The target is a histidine kinase from Acidobacteriota, possibly just one domain of it. The site, addressed here by a three-helix minibinder of 71 residues, spans a helix near the target's N-terminus, the face of a β-sheet and adjoining loops.

Target sequence: MSKPPADLPQFAPQYLAAIVQNADDAIVSKDLDSIVTSWNPAAARIFGYAADEMIGQSILRIVPLELAGEENEIVSRIRRGERIDHFETKRRRKDGTVIDVSLTISPIRDGGGTIIGASKIARDITEKKILERRTRRRSRKRVRREGRPKWFAA

Starting binder: MLSFEFLDELKRYAFKNIKKVEDVKEVFEKLLPYVLKIMEEEGVSEEEKKERLKMFAAGYMAAEAYFKRRE

Predicted starting complex, target first:
């Protein structure tokens, strides 16, 4: 009667956990040595590694060999307090498949403001890139078929 | 931009009020109404709202991992 309402739908105790568990995007955290500290279910689906296979391991396991230097650049920017917003790149799944991802990466700060790691959200954009590649191929063929001047390097 | 700075302030406040991993969920969920209120006041799109909530939830997940590793 005078007890405050439980009001669980608006302030449910597990709301944030549900967001993490049910997200379509990979939600990952790592320290400044790029060692994975958390790995949500979407990360497991997208990258093919279970959480217990990645937590405590280097994030480099999902980075294509030719992009190995990218992680160092990302860490350098995070150490400076910079955010990375919707950066499109490639990652490698456990089965060897290379996928296209959009990365949003933010510093993790402790209570004193010291940067202690990074939080990463990765969206699989492979389907988007496949459609864009098809459109580019059709446009490229059309230009060539329309009698492009021979001074074009084709 | 403003949303990133505000989220950073909330996450720092959360870290100051957490002593052990058992506190993480309660502290972050106590802050959630403020996140929702600010987004409503800023009139952010539904898509941007989803993005900001994921970023806040990612902060919760990272804090949980951090305090779990420390005991």
């Amino acid at each position: 009667m005078s007890k405050p309402p439980a009001d669980l739908p608006q302030f449910a105790p597990q709301y944030l956990a549900a967001i993490v568990q049910n997200a379509d995007d990979a939600i990952v955290s790592k320290d400044l040595d790029s060692i994975v500290t958390s790995w949500n279910p979407a990360a497991a689906r997208i990258f093919g590694y279970a959480a217990d296979e990645m937590i405590g391991q280097s994030i480099l396991r999902i980075v294509p060999l030719e992009l190995a230097g990218e992680e160092n650049e990302i860490v350098s920017r995070i150490r400076r307090g910079e955010r990375i917003d919707h950066f499109e790149t490639k990652r490698r799944r456990k089965d060897g498949t290379v996928i296209d991802v959009s990365l949003t990466i933010s510093p993790i700060r402790d209570g004193g403001g010291t940067i202690i790691g990074a939080s990463k959200i990765a969206r699989d954009i492979t389907e988007k890139k496949i459609l864009e590649r098809r459109t580019r191929r059709r446009s490229r063929k059309r230009v060539r078929r329309e009698g492009r001047p021979k001074w074009f390097a084709a | 931009m403003l949303s990133f700075e505000f989220l950073d302030e909330l996450k720092r406040y959360a870290f100051k009020n957490i002593k052990k991993v058992e506190d993480v969920k309660e502290v972050f969920e106590k802050l959630l109404p403020y996140v929702l209120k600010i987004m409503e006041e800023e009139g952010v799109s539904e898509e941007e709202k989803k993005e900001r909530l994921k970023m806040f939830a990612a902060g919760y997940m990272a804090a949980e991992a951090y305090f779990k590793r420390r005991e």

Every structure and binding effect described here is predicted by computation rather than measured. Mutated residues always belong to the binder, and the partners they touch belong to the target. The starting design is the first lead.

The first mutant combines p.Phe4Tyr, p.Ala57Pro and p.Tyr66Phe, at positions touching target Arg83, Ile19 and Ile116 respectively. It is expected to be a much weaker binder. No reliable pose emerges, plausibly because proline disrupts helix 3.

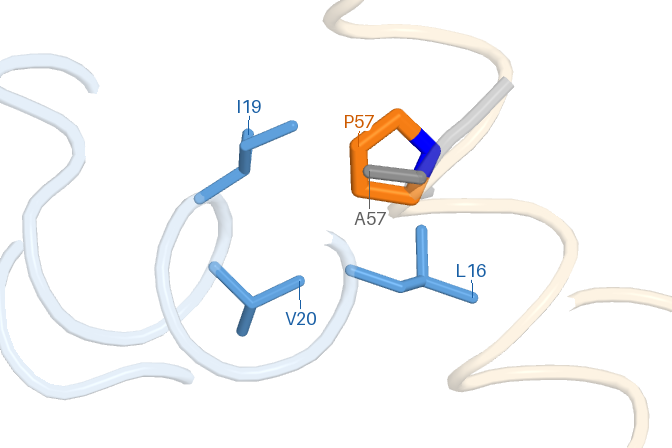
Binder p.Ala57Pro near target Leu16, Ile19 and Val20, with the old side chain gray, the new orange and the target blue. Each close-up shows one of several predicted models, with close polar atoms joined by dashes; the description keeps to bonds found in a majority of the models.

Next come p.Phe4Gln, p.Arg12Tyr, p.Lys54Met and p.Met61Ser. The original residues meet Arg83, Arg109, Asp25 (through a salt bridge) and the patch around Val20 and Ile27. Predicted binding is essentially unchanged. Tyr12 lies on Gly111 and Gly113, and Met54 on Asp25, Ile27 and Ile121, perhaps offsetting the lost salt bridge and Ser61's shorter reach.

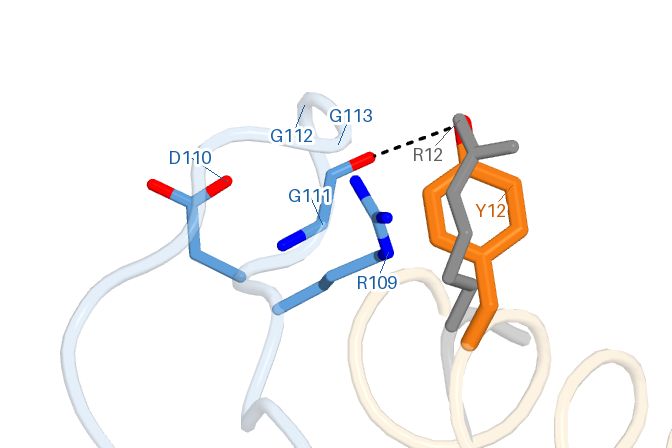
Binder p.Arg12Tyr beside the target loop from Arg109 to Gly113.

With p.Arg12Gln, p.Lys25Gln and p.Leu31Val, the binder gives up an arginine against Arg109, a lysine grazing Pro13 and Gln14, and a leucine without a steady partner. This mutant is expected to be a stronger binder and becomes the current lead. Gln25 settles against Gln14, while Gln12 only brushes the loop. Removing a positive charge beside Arg109 may help.

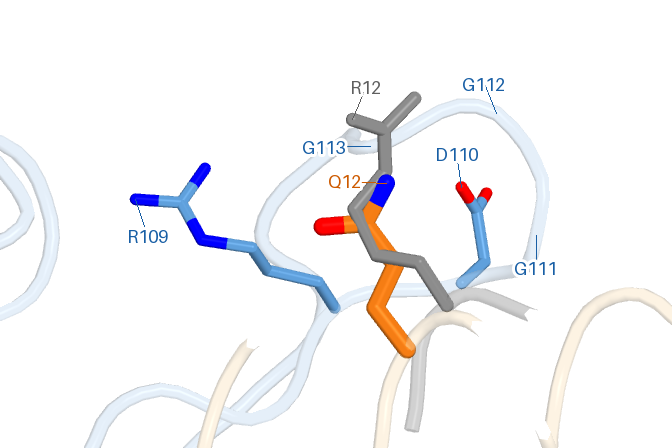
Binder p.Arg12Gln beside target Arg109, Asp110 and Gly111 to Gly113.

The mutations p.Tyr13Ser, p.Leu53Val, p.Ala57Val and p.Met61Phe alter a contact with Met1 and three helix 3 residues facing Tyr15, Ile19 and Val20. A much weaker binder is expected. The complex cannot be modelled with confidence; the bulkier Val57 and Phe61 may crowd the target helix.

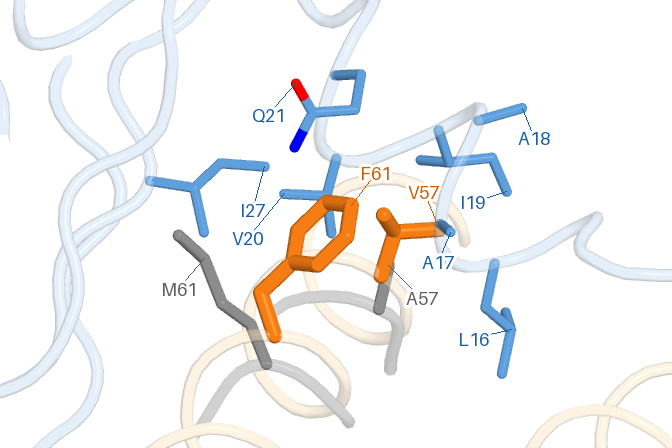
Binder p.Met61Phe and p.Ala57Val, overlaid on the earlier pose, near target Ile19, Val20 and Ile27.

Another mutant carries p.Phe4Val, p.Leu32Met, p.Lys37Glu and p.Phe56Gln. Phe4 touches Arg83, Lys37 touches Leu8, and Leu32 and Phe56 both cover Leu16. It, too, is expected to bind far more weakly. There is no dependable pose, but polar glutamine seems a poor cover for leucine.

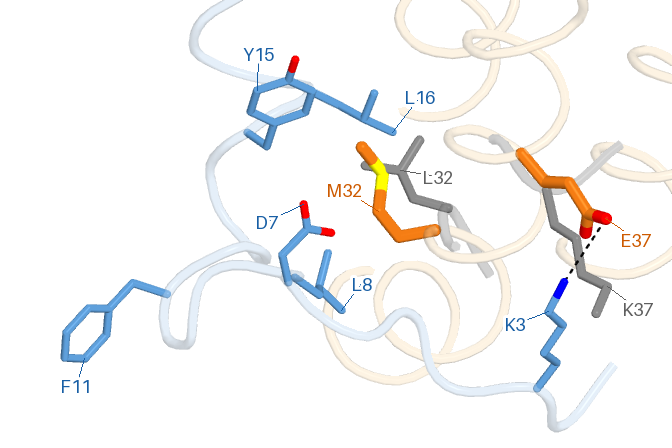
Binder p.Leu32Met and p.Lys37Glu near target Leu8, Phe11, Tyr15 and Leu16.

In p.Gln12Asp, p.Leu36Ile, p.Glu51Gln and p.Met61Gln, the outgoing residues brush the Arg109 loop, touch Pro9 and Phe11, pair with Arg123, and cover Val20 and Ile27. The expectation is a binder of similar strength. Asp12 pairs with Arg109, and Gln61 hydrogen-bonds to Ser38 and the Ile27 backbone, possibly compensating for the lost Arg123 salt bridge.

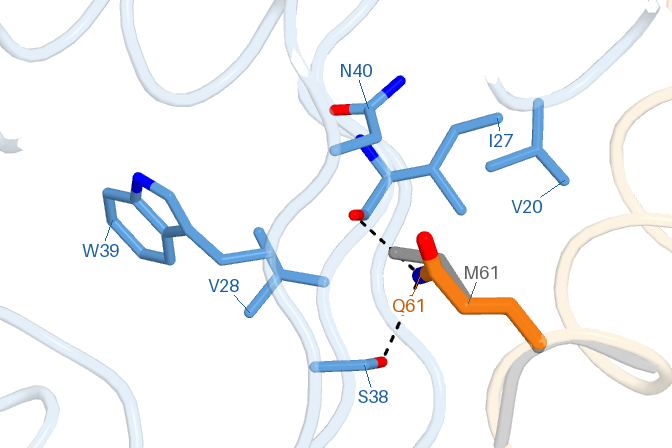
Binder p.Met61Gln near target Val20, Ile27 and Ser38.

Now take p.Phe4Trp, p.Met39Phe, p.Arg52Ile and p.Met55Asp. Phe4 rests on Arg83, Met39 and Arg52 lack steady partners, and Met55 skims Arg83, Thr104 and Ile121. Expected to be a stronger binder, this becomes the current lead. Trp4 keeps Arg83 and, like Ile52, reaches Trp151. Asp55 hydrogen-bonds to Ser106, and binder Glu51 trades Arg123 for His86. Both added packing and polar bonding could contribute.

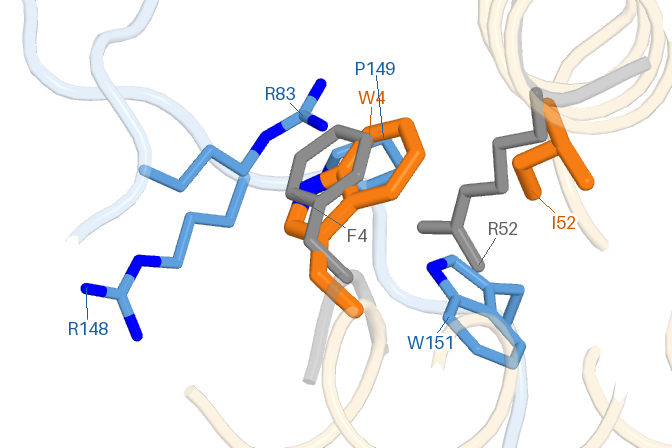
Binder p.Phe4Trp and p.Arg52Ile near target Arg83 and Trp151.

The following mutant has p.Glu29Thr, p.Val31Met, p.Lys54Leu and p.Ala58Asn. Glu29 hydrogen-bonds to the backbone of Gln14 and Tyr15, Val31 has no steady partner, Lys54 pairs with Asp25, and Ala58 grazes Ile27 and Ser119. A weaker binder is expected. Asn58 gains a bond to the Lys120 backbone, but the polar anchors lost at 29 and 54 probably outweigh it.

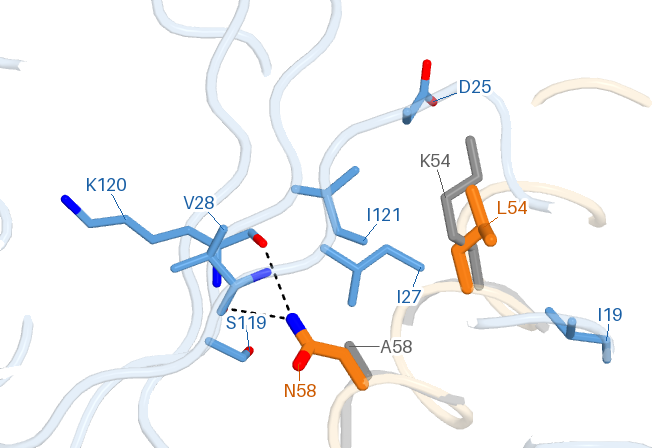
Binder p.Lys54Leu and p.Ala58Asn near target Asp25, Ile27, Ser119 and Lys120.

With p.Asp8Gly, p.Glu22Gly, p.Pro33Ala and p.Val35Ile, a salt bridge to Arg109 and a proline against Phe11 are replaced, along with two noncontacting residues. The result is expected to be a stronger binder and is now the current lead. Ala33 touches Leu8, and binder Gln12 gains a hydrogen bond to the Gly111 backbone. Removing proline may also steady helix 2, though no mutation is isolated.

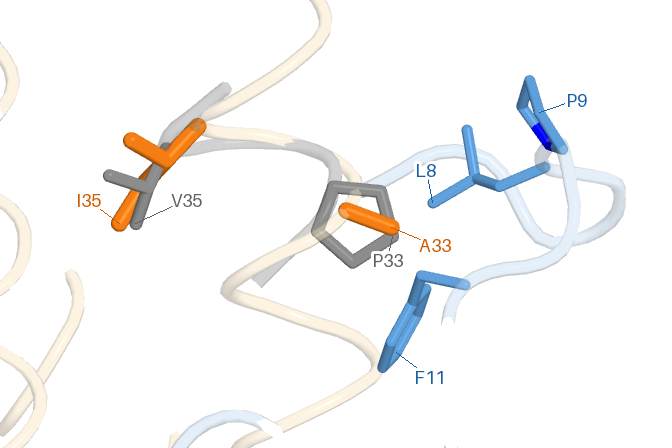
Binder p.Pro33Ala and p.Val35Ile near target Leu8, Pro9 and Phe11.

Then come p.Phe6Leu, p.Lys16Glu, p.Ala33Glu and p.Lys54Glu. Phe6 has no steady contact, while the others meet Gly111, Leu8 and Asp25. This one is expected to be a weaker binder. Glu54 keeps its packing but puts negative charge beside Asp25, a likely cost despite new salt bridges elsewhere.

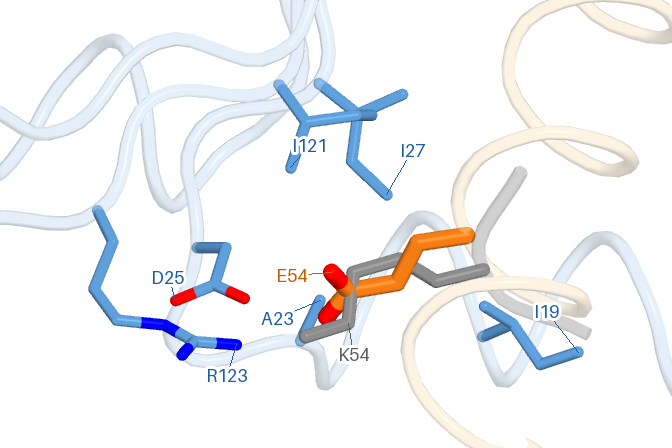
Binder p.Lys54Glu near target Asp25, Ile27, Ile121 and Arg123.

The mutations p.Gln12Arg, p.Glu29Tyr and p.Ala57Phe replace both backbone-bonding residues and the alanine against Ile19. Expected binding is much weaker. Arg12 returns to Arg109, Tyr29 turns to Leu8, and Phe57 meets Leu16 and Val20. Binder Phe28 and Phe56 both lose Leu16, suggesting that the new bulk pries the core apart.

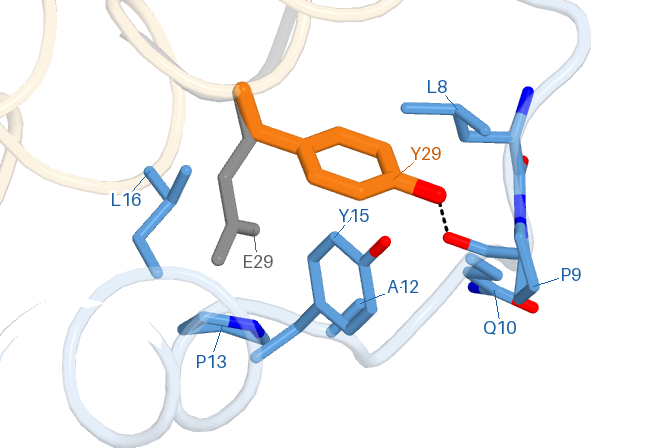
Binder p.Glu29Tyr near target Leu8, Tyr15 and Leu16.

In p.Phe6Arg, p.Leu36Glu, p.Asp55Glu and p.Ala58Gly, the first two positions lack steady contacts, Asp55 binds Arg83 and Ser106, and Ala58 grazes the sheet. The mutant is expected to be a far weaker binder. Glu55 keeps both interactions, so the contacts explain little. The new charges and helical glycine may destabilize the binder itself.

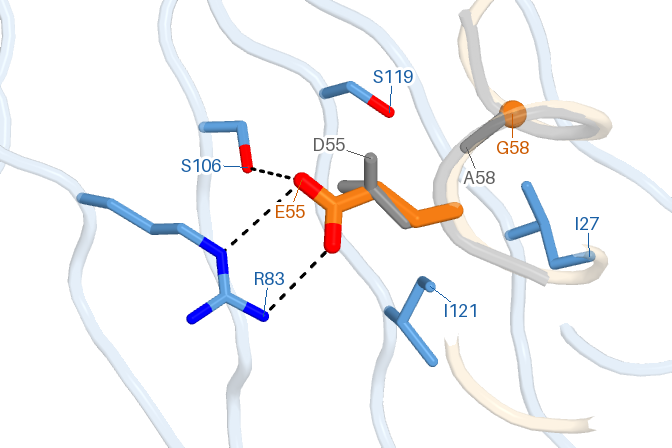
Binder p.Asp55Glu and p.Ala58Gly near target Arg83, Ser106 and Ser119.

Consider p.Tyr13Gln, p.Phe15Val, p.Glu29Ile and p.Tyr34Asn. The tyrosines touch Lys3 and Pro4, Phe15 covers Ile108, Asp110 and Ile116, and Glu29 holds the target backbone. Again a much weaker binder is expected. The pose shifts, Gln13 and Asn34 disengage, and Val15 keeps only Asp110. Lost aromatic packing and Ile29's lack of side-chain hydrogen bonding are plausible causes.

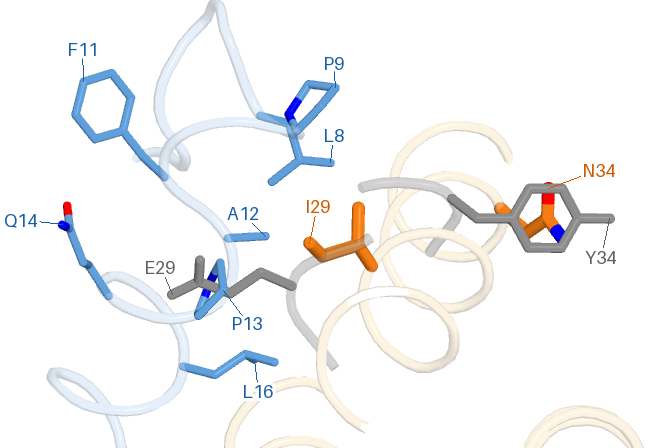
Binder p.Glu29Ile and p.Tyr34Asn near target Pro9, Ala12 and Pro13.

The set p.Phe6Pro, p.Phe15Thr, p.Lys16Gly and p.Lys54Asp changes a noncontacting residue, the ring over Ile108 and Ile116, and the lysines at Gly111 and Asp25. It is expected to bind much more weakly. In a shifted pose, Thr15 scarcely reaches Gly111 and Asp54 faces the like-charged Asp25. Proline and glycine probably also loosen helix 1.

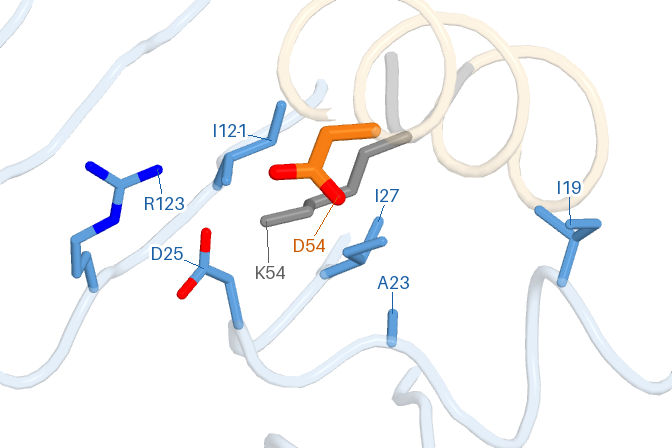
Binder p.Lys54Asp near target Asp25, Ile27 and Arg123.

With p.Phe28Met, p.Ala58Trp and p.Met61Thr, the affected contacts are Leu16, a light touch on Ile27 and Ser119, and the Val20 patch. The prediction is a far weaker binder. No convincing pose is found; tryptophan may be too large to fit against the sheet.

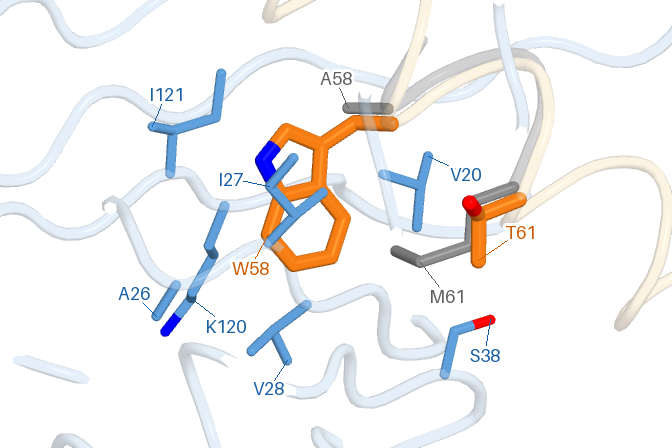
Binder p.Met61Thr and p.Ala58Trp, overlaid on the earlier pose, near target Val20, Ile27 and Ser38.

Next are p.Gln12Leu, p.Glu29Asp, p.Asp55Arg and p.Arg69Lys, replacing both backbone-bonding residues, the partner of Arg83 and Ser106, and a contact with Thr37. This is expected to be a weaker binder. Arg55 pairs with Asp85 instead, Lys69 disengages, and neither Leu12 nor the shorter Asp29 bonds to the backbone, which likely matters.

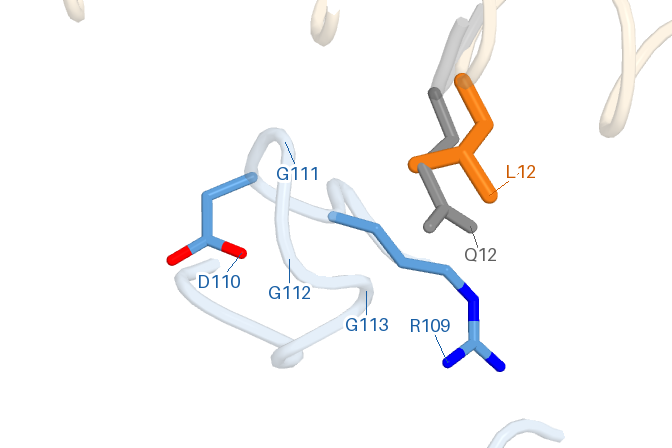
Binder p.Gln12Leu beside target Arg109 to Gly113.

The mutations p.Gln25Thr, p.Glu51Leu, p.Leu53Ser and p.Ala57Leu alter a contact with Gln14, a hydrogen bond to His86 and two residues facing Ile19. A much weaker binder is expected. No trustworthy pose results, consistent with crowding at position 57, although that change is never tested alone.

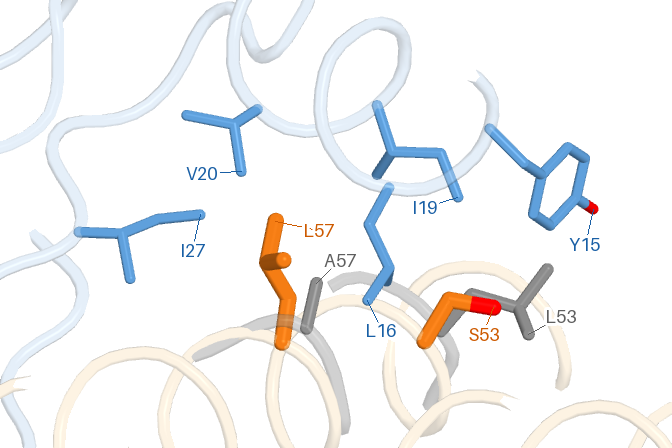
Binder p.Ala57Leu and p.Leu53Ser near target Tyr15, Leu16 and Ile19.

The best design overall is the ninth mutant, which also inherits the mutations of the third and seventh. It has a confidently modelled interface and is expected to be a much stronger binder than the starting design.

Final binder: MLSWEFLGELKQYAFKNIKKVGDVQEVFEKVLAYILKIFEEEGVSEEEKKEILKDFAAGYMAAEAYFKRRE

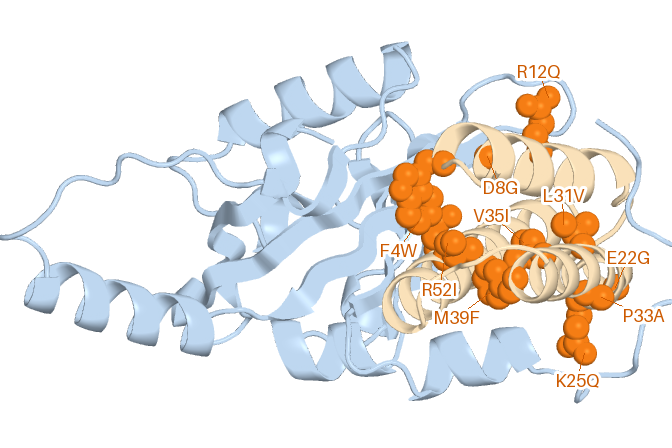
The whole final complex, with the target pale blue, the binder pale orange and side chains that differ from the start as orange spheres.

Bearing in mind that mutations always come in groups, the predictions favor a hydrophobic cradle for target Leu16, made of binder Phe28, Leu32, Phe56 and Tyr60, with small alanines at 57 and 58. They favor aromatic Phe15 over target Ile108 and Ile116, and Trp4 against Arg83. Binder position 61 appears more forgiving, with serine and glutamine tolerated in place of methionine.

Around that core, the favored polar residues are Glu29 for the target backbone at Gln14 and Tyr15, Gln12 for Gly111, Lys54 for Asp25, and Asp55 for Arg83 and Ser106. The predictions argue against enlarging Ala57, shrinking Phe15, replacing Glu29, placing an acid at 54, or introducing proline into the binder's helices.